Mutations in a minibinder against a Thomasclavelia helix-turn-helix protein

The target was a helix-turn-helix domain-containing protein from Thomasclavelia.

Target sequence: MTINDRFKLIRKELGLSQETFGSRIGITNSAVSKIEKGENKVTESLIKLLRSEYKVDPFWLETGIGDDKFTAIPETIIDSLVDEYKLDDYDRFIIEAYVEAPPEQQKAIKDFLLTLAEKAKKKSGG

Starting binder sequence: SLSKKERKEIKRDLYAILATLKEQLESGSGDPVQIRALIIYIAILIVQLEKGELDEEEVEEAMDDIEELMKDN

Modelled complex:
Amino acid sequence: MTINDRFKLIRKELGLSQETFGSRIGITNSAVSKIEKGENKVTESLIKLLRSEYKVDPFWLETGIGDDKFTAIPETIIDSLVDEYKLDDYDRFIIEAYVEAPPEQQKAIKDFLLTLAEKAKKKSGG
Amino acid sequence: SLSKKERKEIKRDLYAILATLKEQLESGSGDPVQIRALIIYIAILIVQLEKGELDEEEVEEAMDDIEELMKDN
């Protein structure tokens, strides 16, 4: 797998069109297409933009070594968790509320979920 | 903070627990309210882990809580 193949893999993982993907990193959909076909290079400047705009790990992009393509969460990770574990809309809202909350409220949300699980366990045991 | 290797290992452990909880929910084994709460909690931990927001002590505490809650499932 080449660096150009990994460039395409990033776009596919994000679920973006060539036009949308290119716009945030300052290149046209035609330029994206040429890179994905191996006709143009993934430049150092482009690697820096992929890191800043899409949180791509430049070590993984350049080498293919490791499992972590991203240094921070793209929004699509929540979608993947919801789909894979068949969470409902209310479950999704809880995860989204957590992500958007300040750190103190984040801890409270986690503590509430543990309390709910504990109360449910006691009911089942009784 | 956690190393890249540690984050990968913890993430694999969390996904394994999620798979177990999903099977329990689908089979009707255990209490569905408890199971769903744990699934959401672990999903949140995965989000925190991907954001680099968990340290080693926080992970140890979370794993202990999960294990204790699942002990009699």
């Amino acid at each position: 797998m080449t660096i150009n193949d990994r460039f395409k893999l990033i776009r596919k993982e994000l679920g973006l069109s060539q036009e949308t993907f290119g716009s945030r990193i300052g290149i046209t959909n035609s330029a994206v297409s040429k890179i994905e076909k191996g006709e143009n290079k993934v430049t150092e400047s482009l690697i820096k933009l992929l890191r800043s705009e899409y949180k791509v790990d430049p070590f993984w992009l350049e080498t293919g070594i490791g499992d972590d393509k991203f240094t921070a969460i793209p929004e699509t990770i929540i979608d993947s968790l919801v789909d894979e574990y068949k969470l409902d809309d209310y479950d999704r809202f809880i995860i989204e509320a957590y992500v958007e909350a300040p750190p103190e409220q984040q801890k409270a949300i986690k503590d509430f979920l543990l309390t709910l699980a504990e109360k449910a366990k006691k009911k089942s045991g009784g | 903070s956690l190393s890249k290797k540690e984050r990968k290992e913890i993430k694999r452990d969390l996904y394994a627990i999620l798979a177990t909880l999903k099977e329990q929910l689908e089979s009707g084994s255990g209490d569905p309210v408890q199971i769903r709460a744990l699934i959401i909690y672990i999903a949140i931990l995965i989000v925190q882990l991907e954001k680099g927001e968990l340290d080693e002590e926080e992970v140890e505490e979370a794993m202990d809580d999960i294990e204790e809650l699942m002990k009699d499932n």

All structures and binding outcomes described here were predicted by computation, and none was measured.

In terms of binding the target, serine in place of Glu50 was predicted to leave the binder on par with the starting design, which remained the current lead. Both side chains, on the binder's second helix, rested against target Ile73, suggesting that this contact did not need glutamate's charge or length.

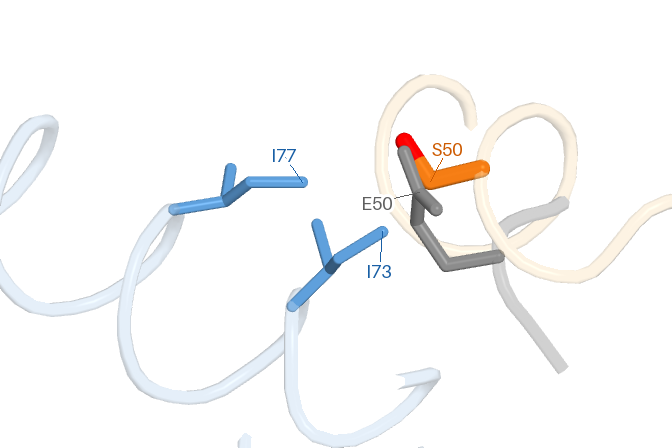
Serine in place of Glu50 near target Ile73 and Ile77, with the old side chain gray, the new one orange and target residues blue. In every panel, a dashed line is a polar contact in that particular model; the text follows the consensus of the predictions, so the two can differ.

As for serine in place of Ala19 and proline in place of Glu50, the candidate was predicted to bind about as well as before, and the lead stood. In the first helix, serine only grazed target Tyr85, as alanine had. Proline gave up the contact with target Ile73, which therefore seemed dispensable.

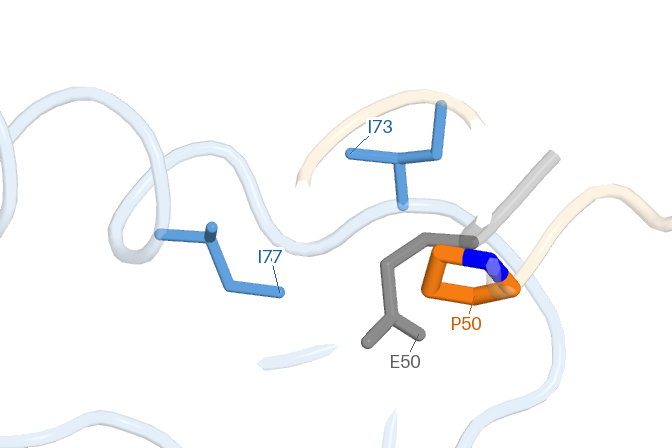
Proline in place of Glu50, with target Ile73 and Ile77.

Carrying isoleucine in place of Leu18 and tryptophan in place of Asp65, the binder formed a weaker predicted interaction than the current lead. Its residue 18 still lay against target Tyr85, and residue 65, in the third helix, against target Leu114. The contacts did not explain the decline, and neither mutation was kept.

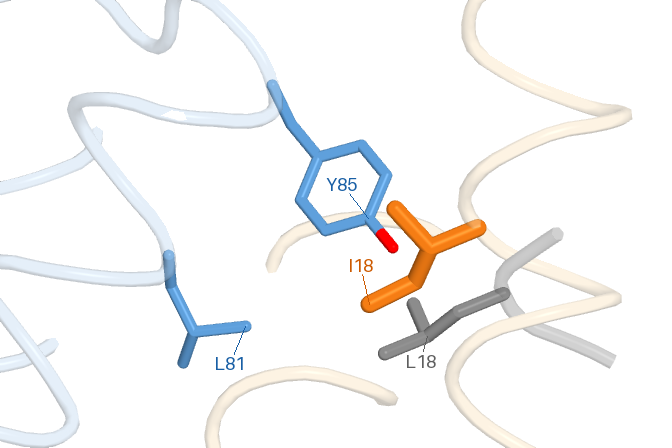
Isoleucine in place of Leu18, with target Leu81 and Tyr85.

For predicted binding, glutamate in place of Leu69 made the binder superior to the current lead, and it was carried forward. This third-helix residue kept leucine's packing against target Ala117 and Glu118, while adding backbone-mediated hydrogen bonds with Glu118 and Lys121 and a salt bridge to Lys121. These gains apparently outweighed the nearby like charge of Glu118.

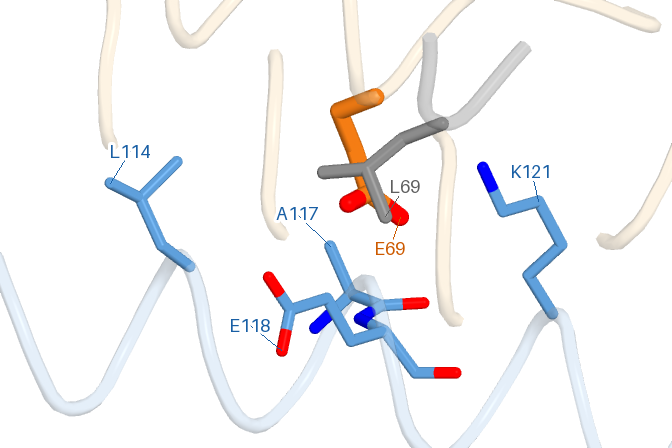
Glutamate in place of Leu69, with target Leu114, Ala117, Glu118 and Lys121.

With valine in place of Gln34, the candidate ended up binding worse in the predictions and was set aside. Valine, in the second helix, kept contact with target Ala117 and Lys121 and added Ala120, but binder Asp31 and Leu38 lost their packing against target Ala120 and Ala117, respectively. Those losses, or valine's lower helix propensity, may have been responsible.

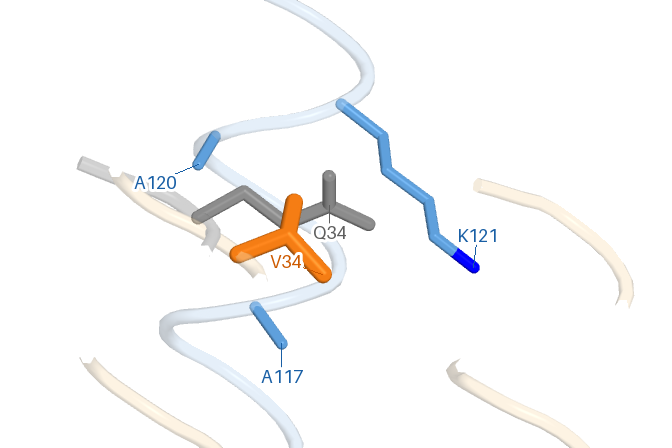
Valine in place of Gln34, with target Ala117, Ala120 and Lys121.

Carrying isoleucine in place of Arg36 and asparagine in place of Glu69, the binder had a far weaker modelled interaction, so the lead was unchanged. Arg36, in its second helix, had formed salt bridges with target Asp88 and Asp91, whereas isoleucine merely brushed Leu87 and Asp91. Asparagine still hydrogen-bonded to target Glu118 and Lys121 but could not form the salt bridge. Lost charge pairing at either site could have contributed.

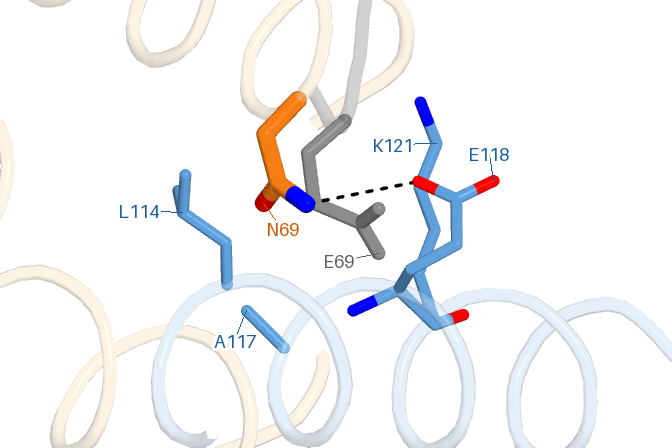
Asparagine in place of Glu69, with target Leu114, Ala117, Glu118 and Lys121.

In computed binding, tryptophan in place of Leu18 and aspartate in place of Glu69 made the candidate far inferior to the current lead, and both were dropped. Tryptophan touched target Leu81 as well as Tyr85. Aspartate lost the contacts with target Glu118 and the salt bridge to Lys121, suggesting that reach mattered alongside charge, although the bulky tryptophan may have shared the blame.

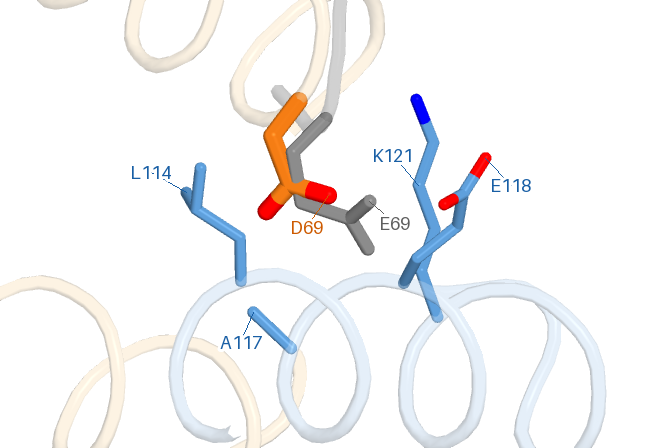
Aspartate in place of Glu69, with target Leu114, Ala117, Glu118 and Lys121.

As for glutamine in place of Tyr41, the binder was predicted to bind far worse and was not retained. The tyrosine, midway along the second helix, had lain against target Lys110, Leu113 and Leu114. No reliable bound arrangement emerged for the mutant, but a flexible polar side chain was plausibly a poor substitute for a ring on this largely nonpolar patch.

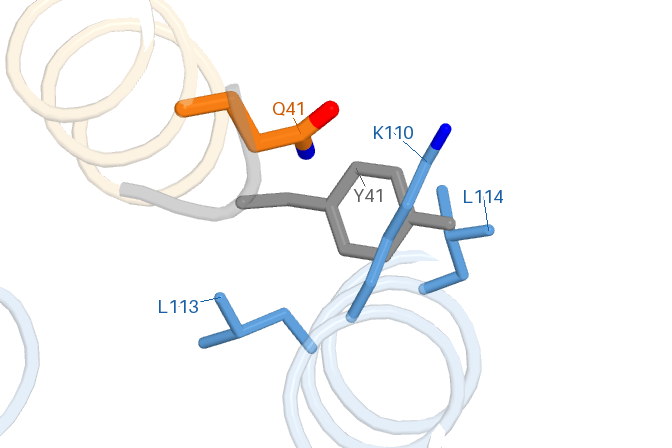
Glutamine in place of Tyr41, with target Lys110, Leu113 and Leu114.

Bearing phenylalanine in place of Lys11 and tyrosine in place of Glu53, the candidate formed a weaker computed interaction than the current lead and was discarded. Neither side chain at binder position 11, in the first helix, consistently met the target. Glu53, in a loop, had only skimmed target Gln106, and tyrosine found no lasting partner. The contacts offered little explanation.

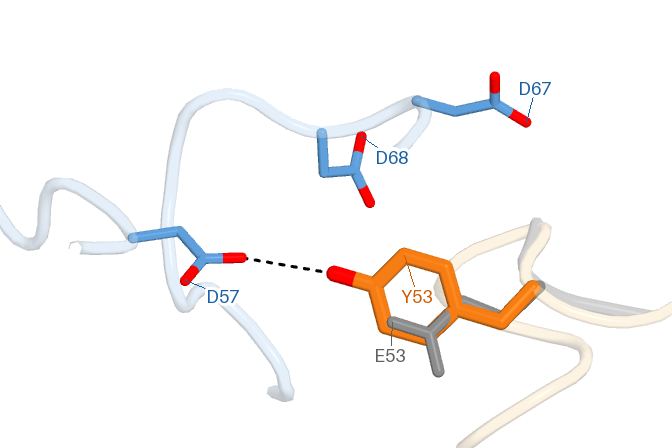
Tyrosine in place of Glu53, with the old binder overlaid on the new pose and target Asp57, Asp67 and Asp68 drawn.

In terms of predicted binding, asparagine in place of Asp31 and aspartate in place of Gln48 made the binder superior, and it became the current lead. Its loop residue Asn31 gained a hydrogen bond to the backbone of target Ala120 while losing contact with Ser124. Asp48, in the second helix, kept its hydrogen bond and packing with target Tyr98 and turned a hydrogen bond with Lys110 into a salt bridge. Either mutation could have driven the gain, which came despite binder Glu69 losing its salt bridge.

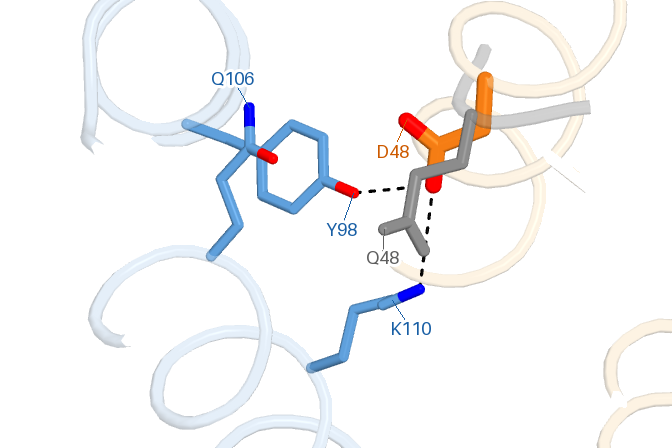
Aspartate in place of Gln48, with target Tyr98, Gln106 and Lys110.

With tyrosine in place of Leu18, the candidate was expected to bind far worse, and leucine stayed. Tyrosine still met target Tyr85 and added hydrogen bonds to the backbone of Glu84 and Tyr85. However, binder Lys22 lost its salt bridge to the former and its packing against the latter, so the larger ring may have displaced a useful neighbor.

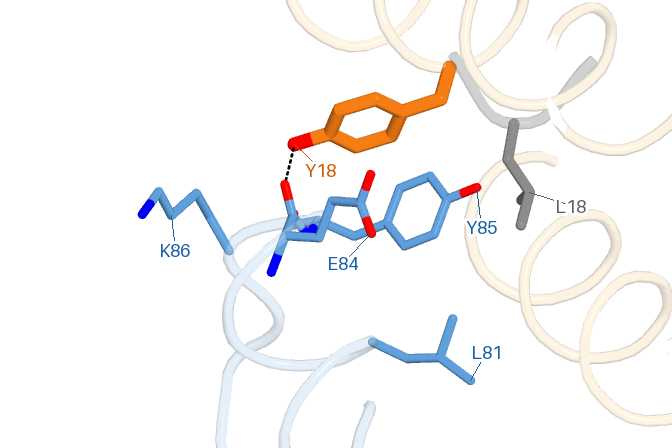
Tyrosine in place of Leu18, with target Leu81, Glu84, Tyr85 and Lys86.

Carrying tryptophan in place of Tyr15 and aspartate in place of Glu69, the binder formed a weaker predicted interaction than the current lead, which stood. In the first helix, tryptophan traded a hydrogen bond to the backbone of target Leu14 for packing against Leu81 and Tyr85. Aspartate kept the backbone hydrogen bond with target Lys121 but lost Ala117 and Glu118. Its shorter reach was again a possible cause, though untested alone.

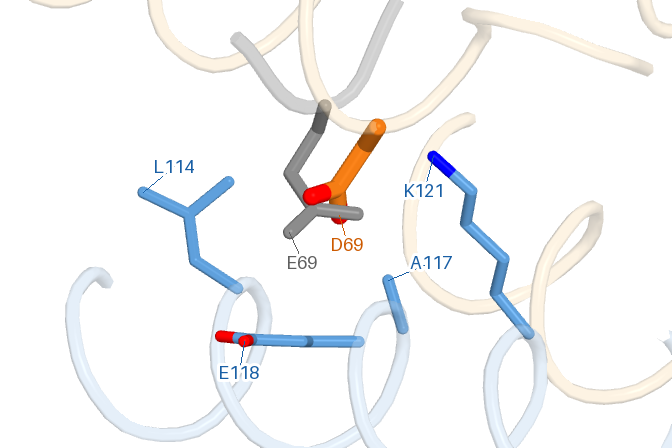
Aspartate in place of Glu69, with target Leu114, Ala117, Glu118 and Lys121.

For modelled binding, valines in place of Arg36 and Asp65 made the candidate inferior to the current lead, and neither was adopted. Binder residue 65 still touched target Leu114. Val36 scarcely reached target Asp91, and the loss of arginine's salt bridges to Asp88 and Asp91 seemed the likelier cause.

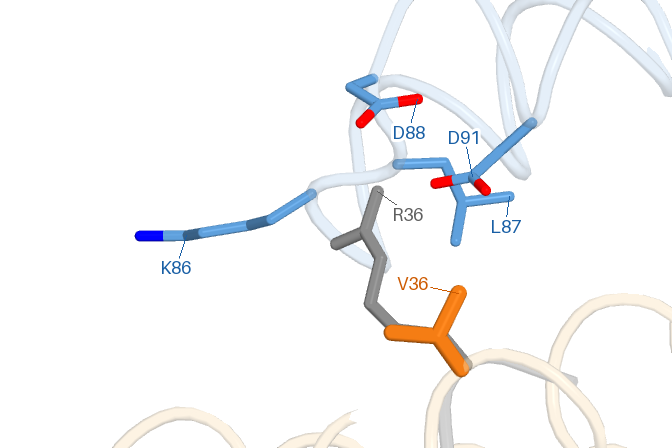
Valine in place of Arg36, with target Lys86, Leu87, Asp88 and Asp91.

As for asparagine in place of Tyr41, the binder ended up with far worse predicted binding, and tyrosine was kept. Asparagine touched target Leu113 and Leu114 but no longer Lys110. Like the glutamine result, this suggested that the site favored a broad ring over a smaller polar amide.

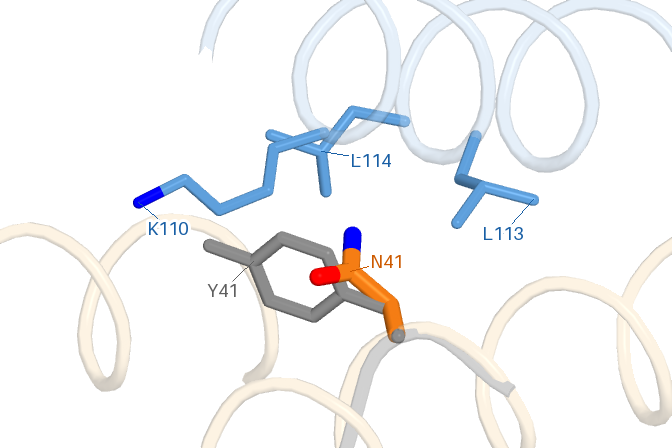
Asparagine in place of Tyr41, with the old binder overlaid on the new pose and target Lys110, Leu113 and Leu114 drawn.

Bearing isoleucine in place of Val33 and methionine in place of Ile44, the candidate formed a stronger computed interaction and became the current lead. Both sat in the second helix. Ile33 kept contact with target Ala120 but lost Leu116. Where Ile44 had met target Tyr98 and Lys110, methionine reached Ile94, Ile95, Tyr98, Ile109 and Leu113. Its long, flexible chain probably fitted this hydrophobic cluster better, although neither mutation was tried alone. Binder Glu69 also regained its salt bridge.

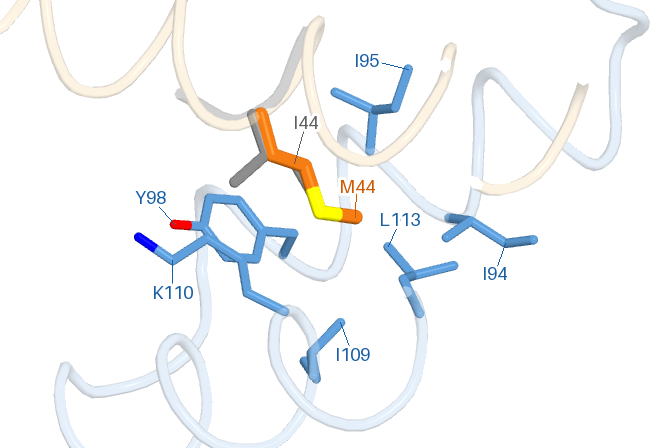
Methionine in place of Ile44, with target Ile94, Ile95, Tyr98, Ile109, Lys110 and Leu113.

In terms of binding the target, glutamate in place of Arg36 and tyrosine in place of Asp48 were predicted to make the binder far inferior to the current lead, and were not kept. The mutant could not be placed reliably on the target. Judging from the old contacts, glutamate would have faced like charges at target Asp88 and Asp91, and tyrosine would have forfeited the salt bridge to Lys110.

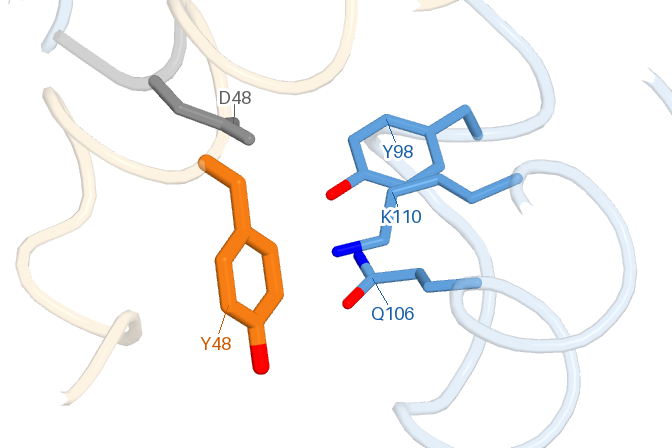
Tyrosine in place of Asp48, with target Tyr98, Gln106 and Lys110.

The best design overall carried Asn31, Ile33, Met44, Asp48 and Glu69, and was predicted to bind far better than the start.

Final binder sequence: SLSKKERKEIKRDLYAILATLKEQLESGSGNPIQIRALIIYIAMLIVDLEKGELDEEEVEEAMDDIEEEMKDN

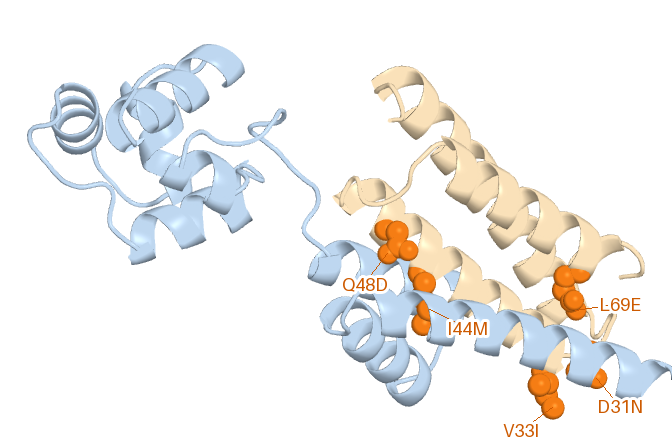
The whole final complex, with the target pale blue, the binder pale orange and side chains that differ from the start as orange spheres.

The predictions favored an interface centered on the binder's second helix, with an aromatic Tyr41 against target Lys110, Leu113 and Leu114, and a flexible, nonpolar Met44 in the cluster around target Tyr98. Around this core they favored complementary charges: Arg36 facing target Asp88 and Asp91, Asp48 facing target Lys110, and Glu69 reaching target Lys121. Binder Asn31 and Ile33 supplied hydrogen bonding and packing at target Ala120. Among these positions, only 41 and 69 were tested by single mutations, so the other preferences were less certain.

Binder position 50 tolerated change. The predictions argued against polar amides at 41, valine at 34 and tyrosine in place of Leu18. On the evidence of paired mutations, they also disfavored removing or reversing the positive charge at 36 and shortening the glutamate at 69.